# Mutating a minibinder against a barstar-domain protein

Our target is a Caulobacterales protein containing a barstar (barnase inhibitor) domain. The site is a patch of helices bordered by loops, mixing hydrophobic side chains, arginines and exposed backbone.

Here is the target: MFTTDDDKLRADWELLAHGAVTLFWRKRLFDDAKEALRALDYRLVEVLCTTSDQFTADVGFGLNWLGQFGYEPWTGNLDALNDGLRDPPFGPTGCLALCLEGFHQLIAENPTLANGVLDVIEYQSRNQLLIGRRLLALVQTNDGSFHAAALGARGATWNQAEWLNSSRILKPT

And here is our starting binder, 66 residues long: RLHLPVDGVKSREDGHKAFLSMAMYANKVGSDRLVDIAQELSNVLAEPNPDLDKVIALMKEFEAAQ

Backbone model:
Amino acid sequence: MFTTDDDKLRADWELLAHGAVTLFWRKRLFDDAKEALRALDYRLVEVLCTTSDQFTADVGFGLNWLGQFGYEPWTGNLDALNDGLRDPPFGPTGCLALCLEGFHQLIAENPTLANGVLDVIEYQSRNQLLIGRRLLALVQTNDGSFHAAALGARGATWNQAEWLNSSRILKPT
Amino acid sequence: RLHLPVDGVKSREDGHKAFLSMAMYANKVGSDRLVDIAQELSNVLAEPNPDLDKVIALMKEFEAAQ
């Protein structure tokens, strides 16, 4: 039940205030964010993005695709993902995070799927807030120039510690 | 009870922070009416070029419905 005035003091408030999708360049910051959400009783779906087939299988498994739909794996259909995120397996307090490590690899292989996944997460995150639940994504990428335009007419936001990291922005070497 | 910074809305980001506060408060007090207003705000903010005057109007409607 989302009934306390202390919600704005939670670490996840800061993430959600910038949108459902937060980008990380440094794996250490990504891992720290995962641990902060774990301390808030988030259920974490942790996926290492190696290939699109492995990605879709692991996301589907983390979302209990078989229990939700009676089949597996999720094959990358974005309308189906939208359905799978309408009532996914949340943690005990109604909080769920998709933790996508190495996302630059999925972008390189299948940019349409990669951007579509983030867009669906942003859309469903807003719907979940309206029913008192929290859905967000932590996205780690070694591509410090990544820009996820058009997530429900919002872009994805870099974690604030990454805003001051000029090495992320200036990677010509 | 929820104070909304109506005069401070200059961007989509300002509107989104208001939406977050509105959604959380509406669920805290259990008001379907307030949820419906927050839903409409979410829809306006999802447009490529959101009408900020409508954002402000929805925030005022939310304050009045409290």

The binder's first helix lies across the target's Trp13, Leu16, Leu129 and Leu130, while its second reaches Arg126 and Leu130. Every structure and outcome we discuss is a model's prediction, unverified by measurement. Each mutant alters only the binder, and is built on and compared with the running best.

## Arg28 and Arg35

Arginine in place of both Lys28 and Val35 seems to hurt predicted binding badly. Lys28 had rested against the target's Thr3 and formed a salt bridge with Asp5. Now the binder sits differently: Arg28 pairs with the target's Glu122, and position 35, which grazed Leu130, brings a positive charge near Arg154. We can't blame either mutation alone, and we keep neither.

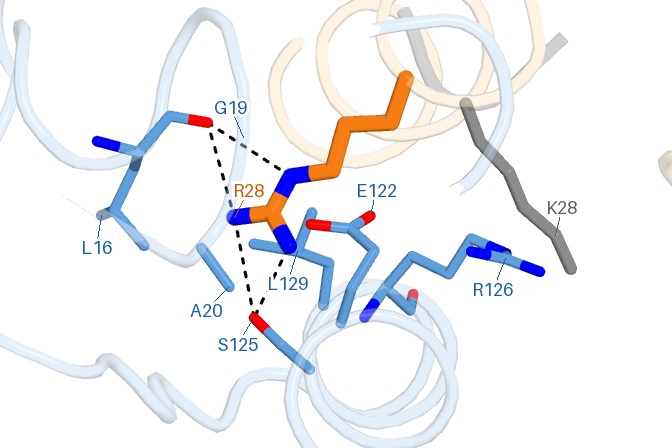
Arginine (orange) in place of Lys28 (gray), with target Glu122 and Arg126 (blue), the old binder overlaid on the new pose. In every panel, a dashed line is a polar contact in that particular model; the description keeps to bonds found in a majority of the models.

## Leu19 and Phe27

Let's talk about leucine in place of Phe19 and phenylalanine in place of Asn27. Together they sharply weaken predicted binding. Leu19 still touches the target's Arg126 but no longer Leu129 or Leu130. Phe27 packs where asparagine did, but cannot make its hydrogen bonds to the target's backbone at Leu129, Leu130 and Gly132. Either loss could matter.

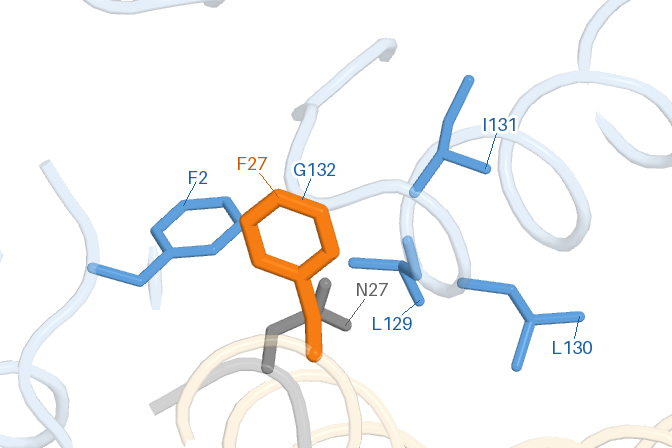
Phenylalanine in place of Asn27, with target Leu129 through Gly132.

## Arg17 and Leu35

Arginine in place of Lys17, with leucine in place of Val35, is predicted to favor binding. Both old side chains only brushed the target. Arg17 now lies against the target's Ala17 and forms a salt bridge with Glu14, while the longer Leu35 makes hydrophobic contact with Leu130. We can't divide the credit, and both mutations enter the running best.

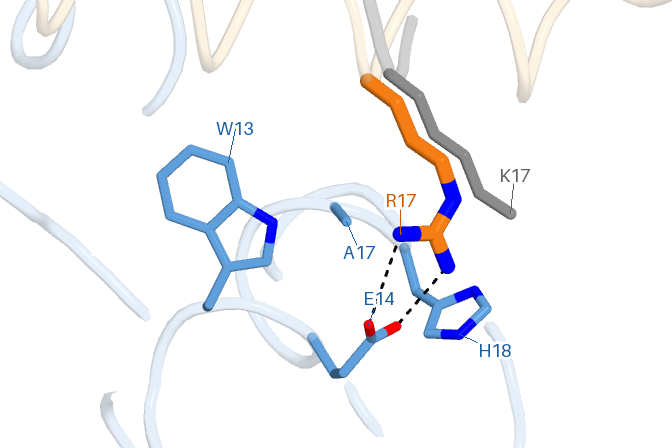
Arginine in place of Lys17, with target Glu14 and Ala17.

## Asp24

With aspartate in place of Met24, we expect a far looser binder than the running best. Methionine lay against the target's Arg134. Aspartate might seem a natural partner for that arginine, but the binder shifts, leaving Asp24 just grazing the target's Asn142. A short, charged group probably cannot replace methionine's flexible packing.

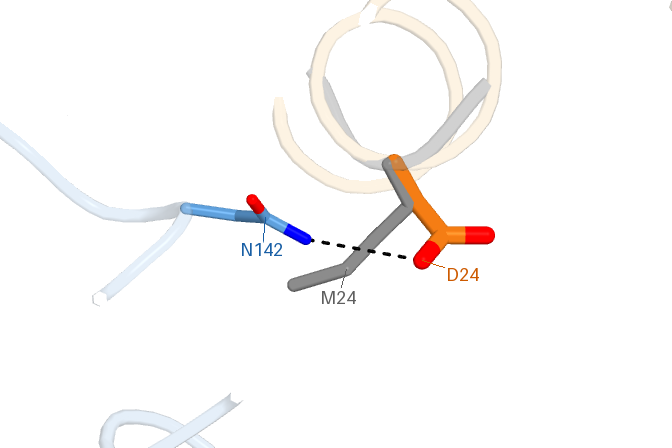
Aspartate in place of Met24, with target Asn142, the old binder overlaid on the new pose.

## Tyr16

Tyrosine in place of His16 seems to help predicted binding. Histidine's hydrogen bond to the backbone of target Leu16 goes, but the larger ring keeps contact with Arg126 and Arg154 and reaches Gly19 and Ala153. The binder's Arg12 gains a hydrogen bond to the backbone of target Gly152, though Arg17 loses its salt bridge and approaches the target's like-charged Arg154. Broader packing plausibly outweighs those costs. We carry Tyr16 forward.

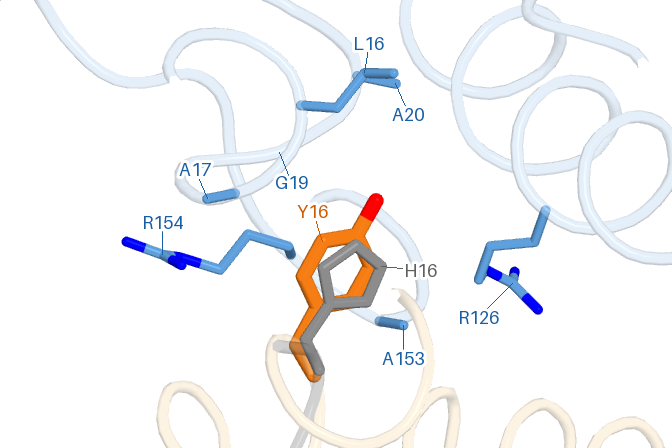
Tyrosine in place of His16, with target Gly19, Arg126, Ala153 and Arg154.

## Trp19 and Phe20

Let's consider tryptophan in place of Phe19 and phenylalanine in place of Leu20. They hurt predicted binding. These bigger side chains touch the same target residues as before, while the binder's Arg12, Glu13 and Tyr16 each lose contact elsewhere. Perhaps the bulk nudges the helix out of position.

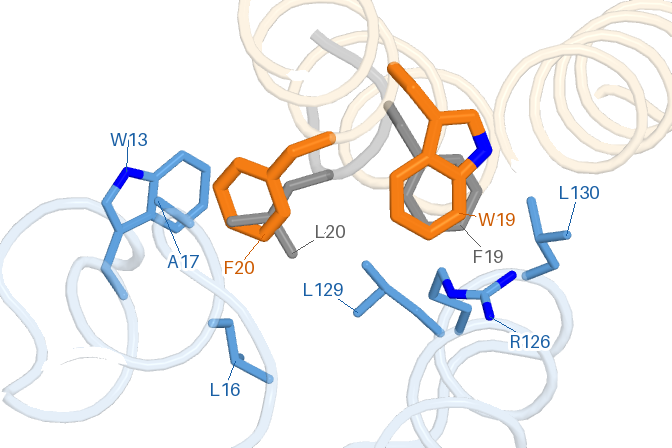
Tryptophan and phenylalanine in place of Phe19 and Leu20, with target Trp13, Leu129 and Leu130.

## Gln16 and His28

Glutamine in place of Tyr16, with histidine in place of Lys28, is unfavorable for modelled binding. Glutamine restores the hydrogen bond to target Leu16 but gives up packing against Arg126, Ala153 and Arg154. His28 touches the target's Thr3 as lysine did, so the missing ring is the likelier cause, though it isn't isolated.

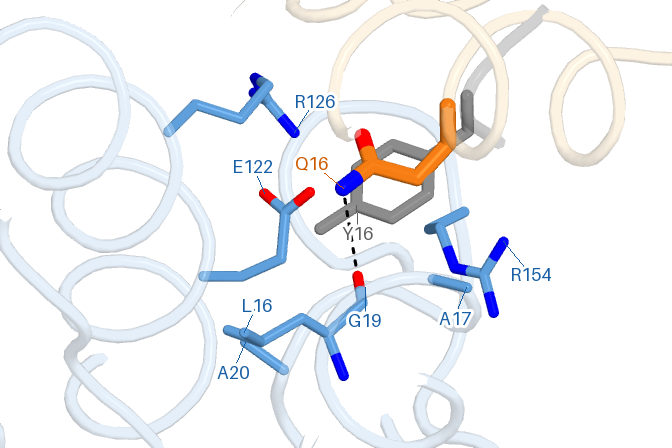
Glutamine in place of Tyr16, with target Leu16, Gly19 and Arg126.

## Trp13

With tryptophan in place of Glu13, the binder is predicted to be much looser. Glutamate lay against the target's Arg154; tryptophan meets His18 instead, and the binder's Tyr16 and Met24 lose some packing. A negative charge beside that arginine may be useful even without a salt bridge.

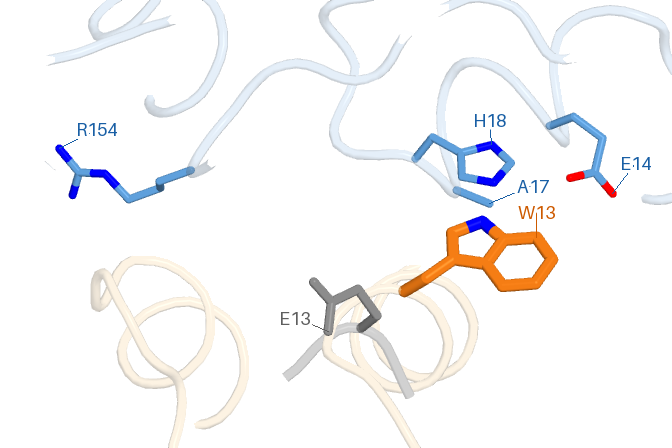
Tryptophan in place of Glu13, with target His18 and Arg154.

## Phe16

Phenylalanine in place of Tyr16 seems to do little to predicted binding. The ring keeps tyrosine's partners and adds the target's Ala17, suggesting that the hydroxyl is dispensable. The binder's Arg17 regains its salt bridge with target Glu14, without net benefit. Tyrosine stays.

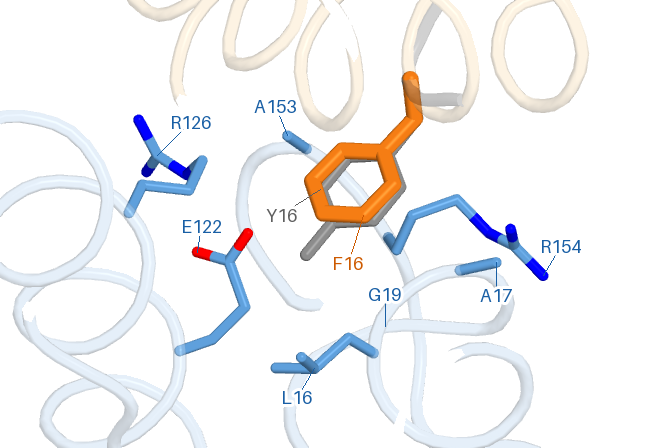
Phenylalanine in place of Tyr16, with target Ala17, Arg126 and Arg154.

## Val23 and Phe27

Let's look at valine in place of Ala23 and phenylalanine in place of Asn27. They weaken predicted binding. Val23 adds contact with the target's Leu130 and Phe27 reaches Phe2, but the backbone hydrogen bonds vanish again, and the binder's Leu35 leaves Leu130. Extra hydrophobic contact apparently doesn't repay those losses.

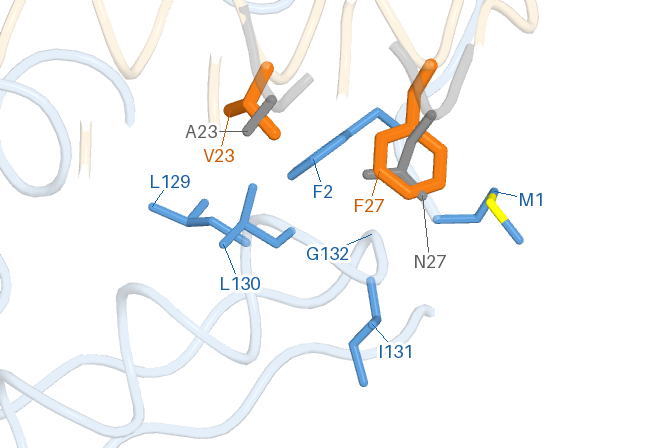
Valine and phenylalanine in place of Ala23 and Asn27, with target Phe2 and Leu129 through Gly132.

## Asn39

Asparagine in place of Gln39 is predicted to be roughly neutral for binding. Both amides rest against the target's Leu130, so the extra length appears unimportant. We keep glutamine.

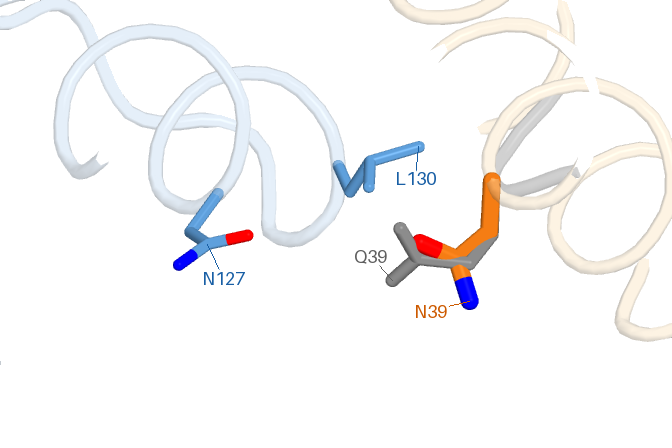
Asparagine in place of Gln39, with target Asn127 and Leu130.

## Trp12

With tryptophan in place of Arg12, we expect a looser binder. The hydrogen bond to target Gly152 disappears. Tryptophan settles against the target's Ala153 and Arg154 while the binder's Tyr16 loses both, so the rings may compete for one surface.

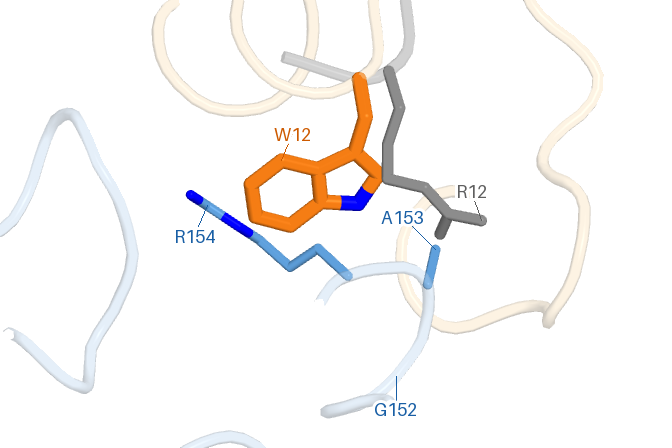
Tryptophan in place of Arg12, with target Gly152, Ala153 and Arg154.

## Tyr20 and His24

Tyrosine in place of Leu20, with histidine in place of Met24, seems to hurt predicted binding severely. Leucine nestled among the target's Trp13, Leu16, Ala17 and Leu129, and methionine touched Asp7, Trp13 and Arg134. Rigid, more polar rings may fit poorly here, but the mutant can't be placed reliably, so we have no new contacts to explain it.

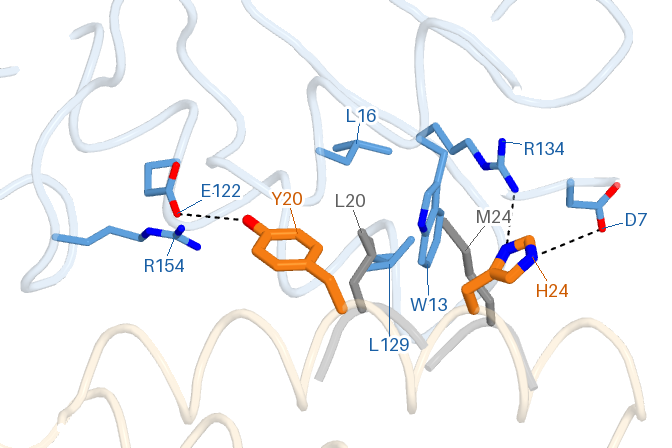
Tyrosine and histidine in place of Leu20 and Met24, with target Trp13, Leu129 and Arg134.

## Leu46

Let's turn to leucine in place of Ala46. It greatly weakens predicted binding. Alanine sat against the target's Gly152; leucine also reaches Arg126. Meanwhile the binder's Arg12 loses its hydrogen bond and Leu35 its packing, suggesting that extra bulk props the interface apart.

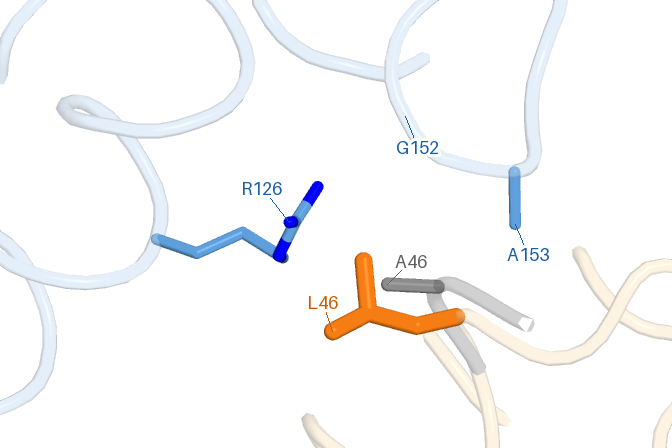
Leucine in place of Ala46, with target Arg126 and Gly152.

## Asp27 and Glu42

Aspartate in place of Asn27, with glutamate in place of Ser42, is highly unfavorable for predicted binding. No dependable arrangement emerges, so we can reason only from the old contacts. Aspartate lacks asparagine's ability to donate hydrogen bonds to the target's backbone, and glutamate may be too long where serine bonded to target Arg126.

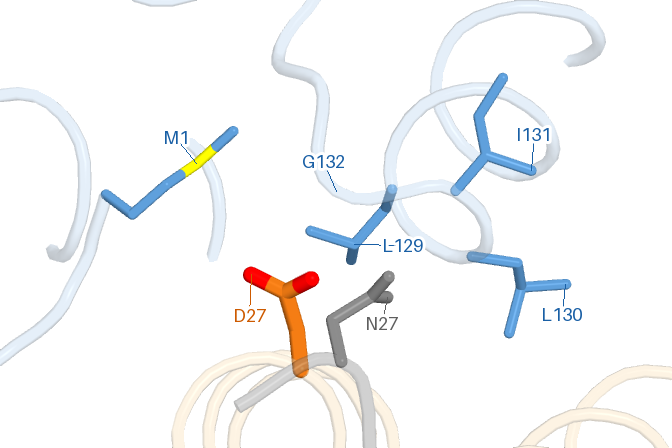
Aspartate in place of Asn27, with target Leu129 through Gly132.

## Glu28 and Leu46

With glutamate in place of Lys28 and leucine in place of Ala46, the binder is predicted to be far looser. Glu28 only skims the target around Thr3, where lysine packed. Leu46 spreads over the target's Arg126, Gly152 and Ala153, and the binder's Arg12 again loses its hydrogen bond. Leucine alone was very damaging, so glutamate's share is unclear.

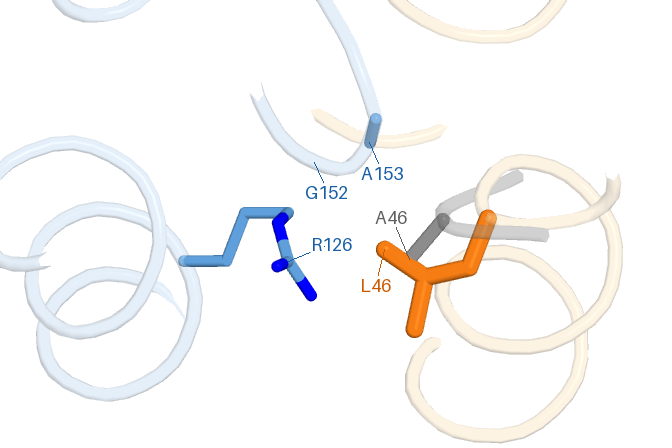
Leucine in place of Ala46, with target Arg126, Gly152 and Ala153.

## His46

Histidine in place of Ala46 seems to hurt predicted binding greatly. It adds hydrogen bonds to the target's Glu122 and Arg126, yet the binder's Glu13 and Tyr16 lose contact with target Arg154 and Ala153, respectively. Since polar and hydrophobic replacements both fare badly, size is the likely problem.

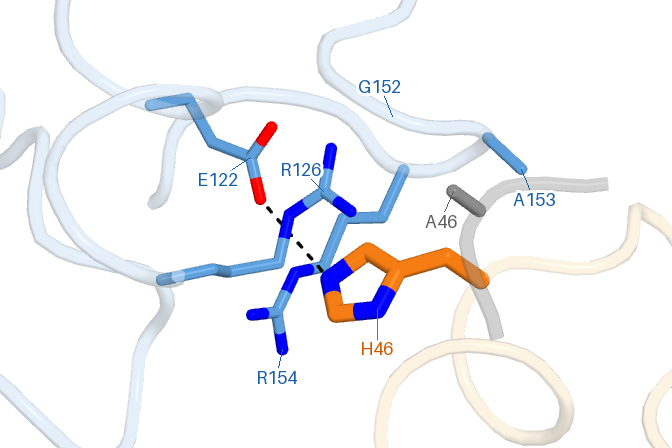
Histidine in place of Ala46, with target Glu122, Arg126 and Gly152.

## What this target wants

Our best design carries tyrosine in place of His16, arginine in place of Lys17 and leucine in place of Val35. It is predicted to bind far better than the start, with a confidently modelled interface.

Here is its sequence: RLHLPVDGVKSREDGYRAFLSMAMYANKVGSDRLLDIAQELSNVLAEPNPDLDKVIALMKEFEAAQ

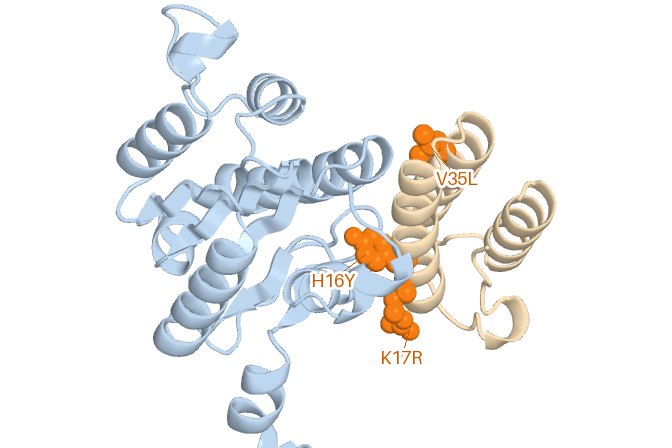
The final complex, with the target pale blue, the binder pale orange and side chains that differ from the start as orange spheres.

On the binder's first helix, the predictions favor tyrosine or phenylalanine at position 16, against the target's Arg126 and Arg154. They favor keeping the hydrophobic face of Phe19, Leu20, Ala23 and Met24 at its present size, though most of that evidence comes from paired mutations. At either end, they prefer Arg12 and Asn27 for hydrogen bonds to the target's backbone, with Glu13 beside target Arg154.

On the second helix, they favor leucine at 35 against target Leu130, a gain seen only together with Arg17. Either amide serves at 39, serine at 42 seems worth keeping, and 46 is best left as small as alanine. They steer us away from bulk at 46, aspartate at 24 and tryptophan at 12 or 13, and from new contacts that come at the expense of those already in place.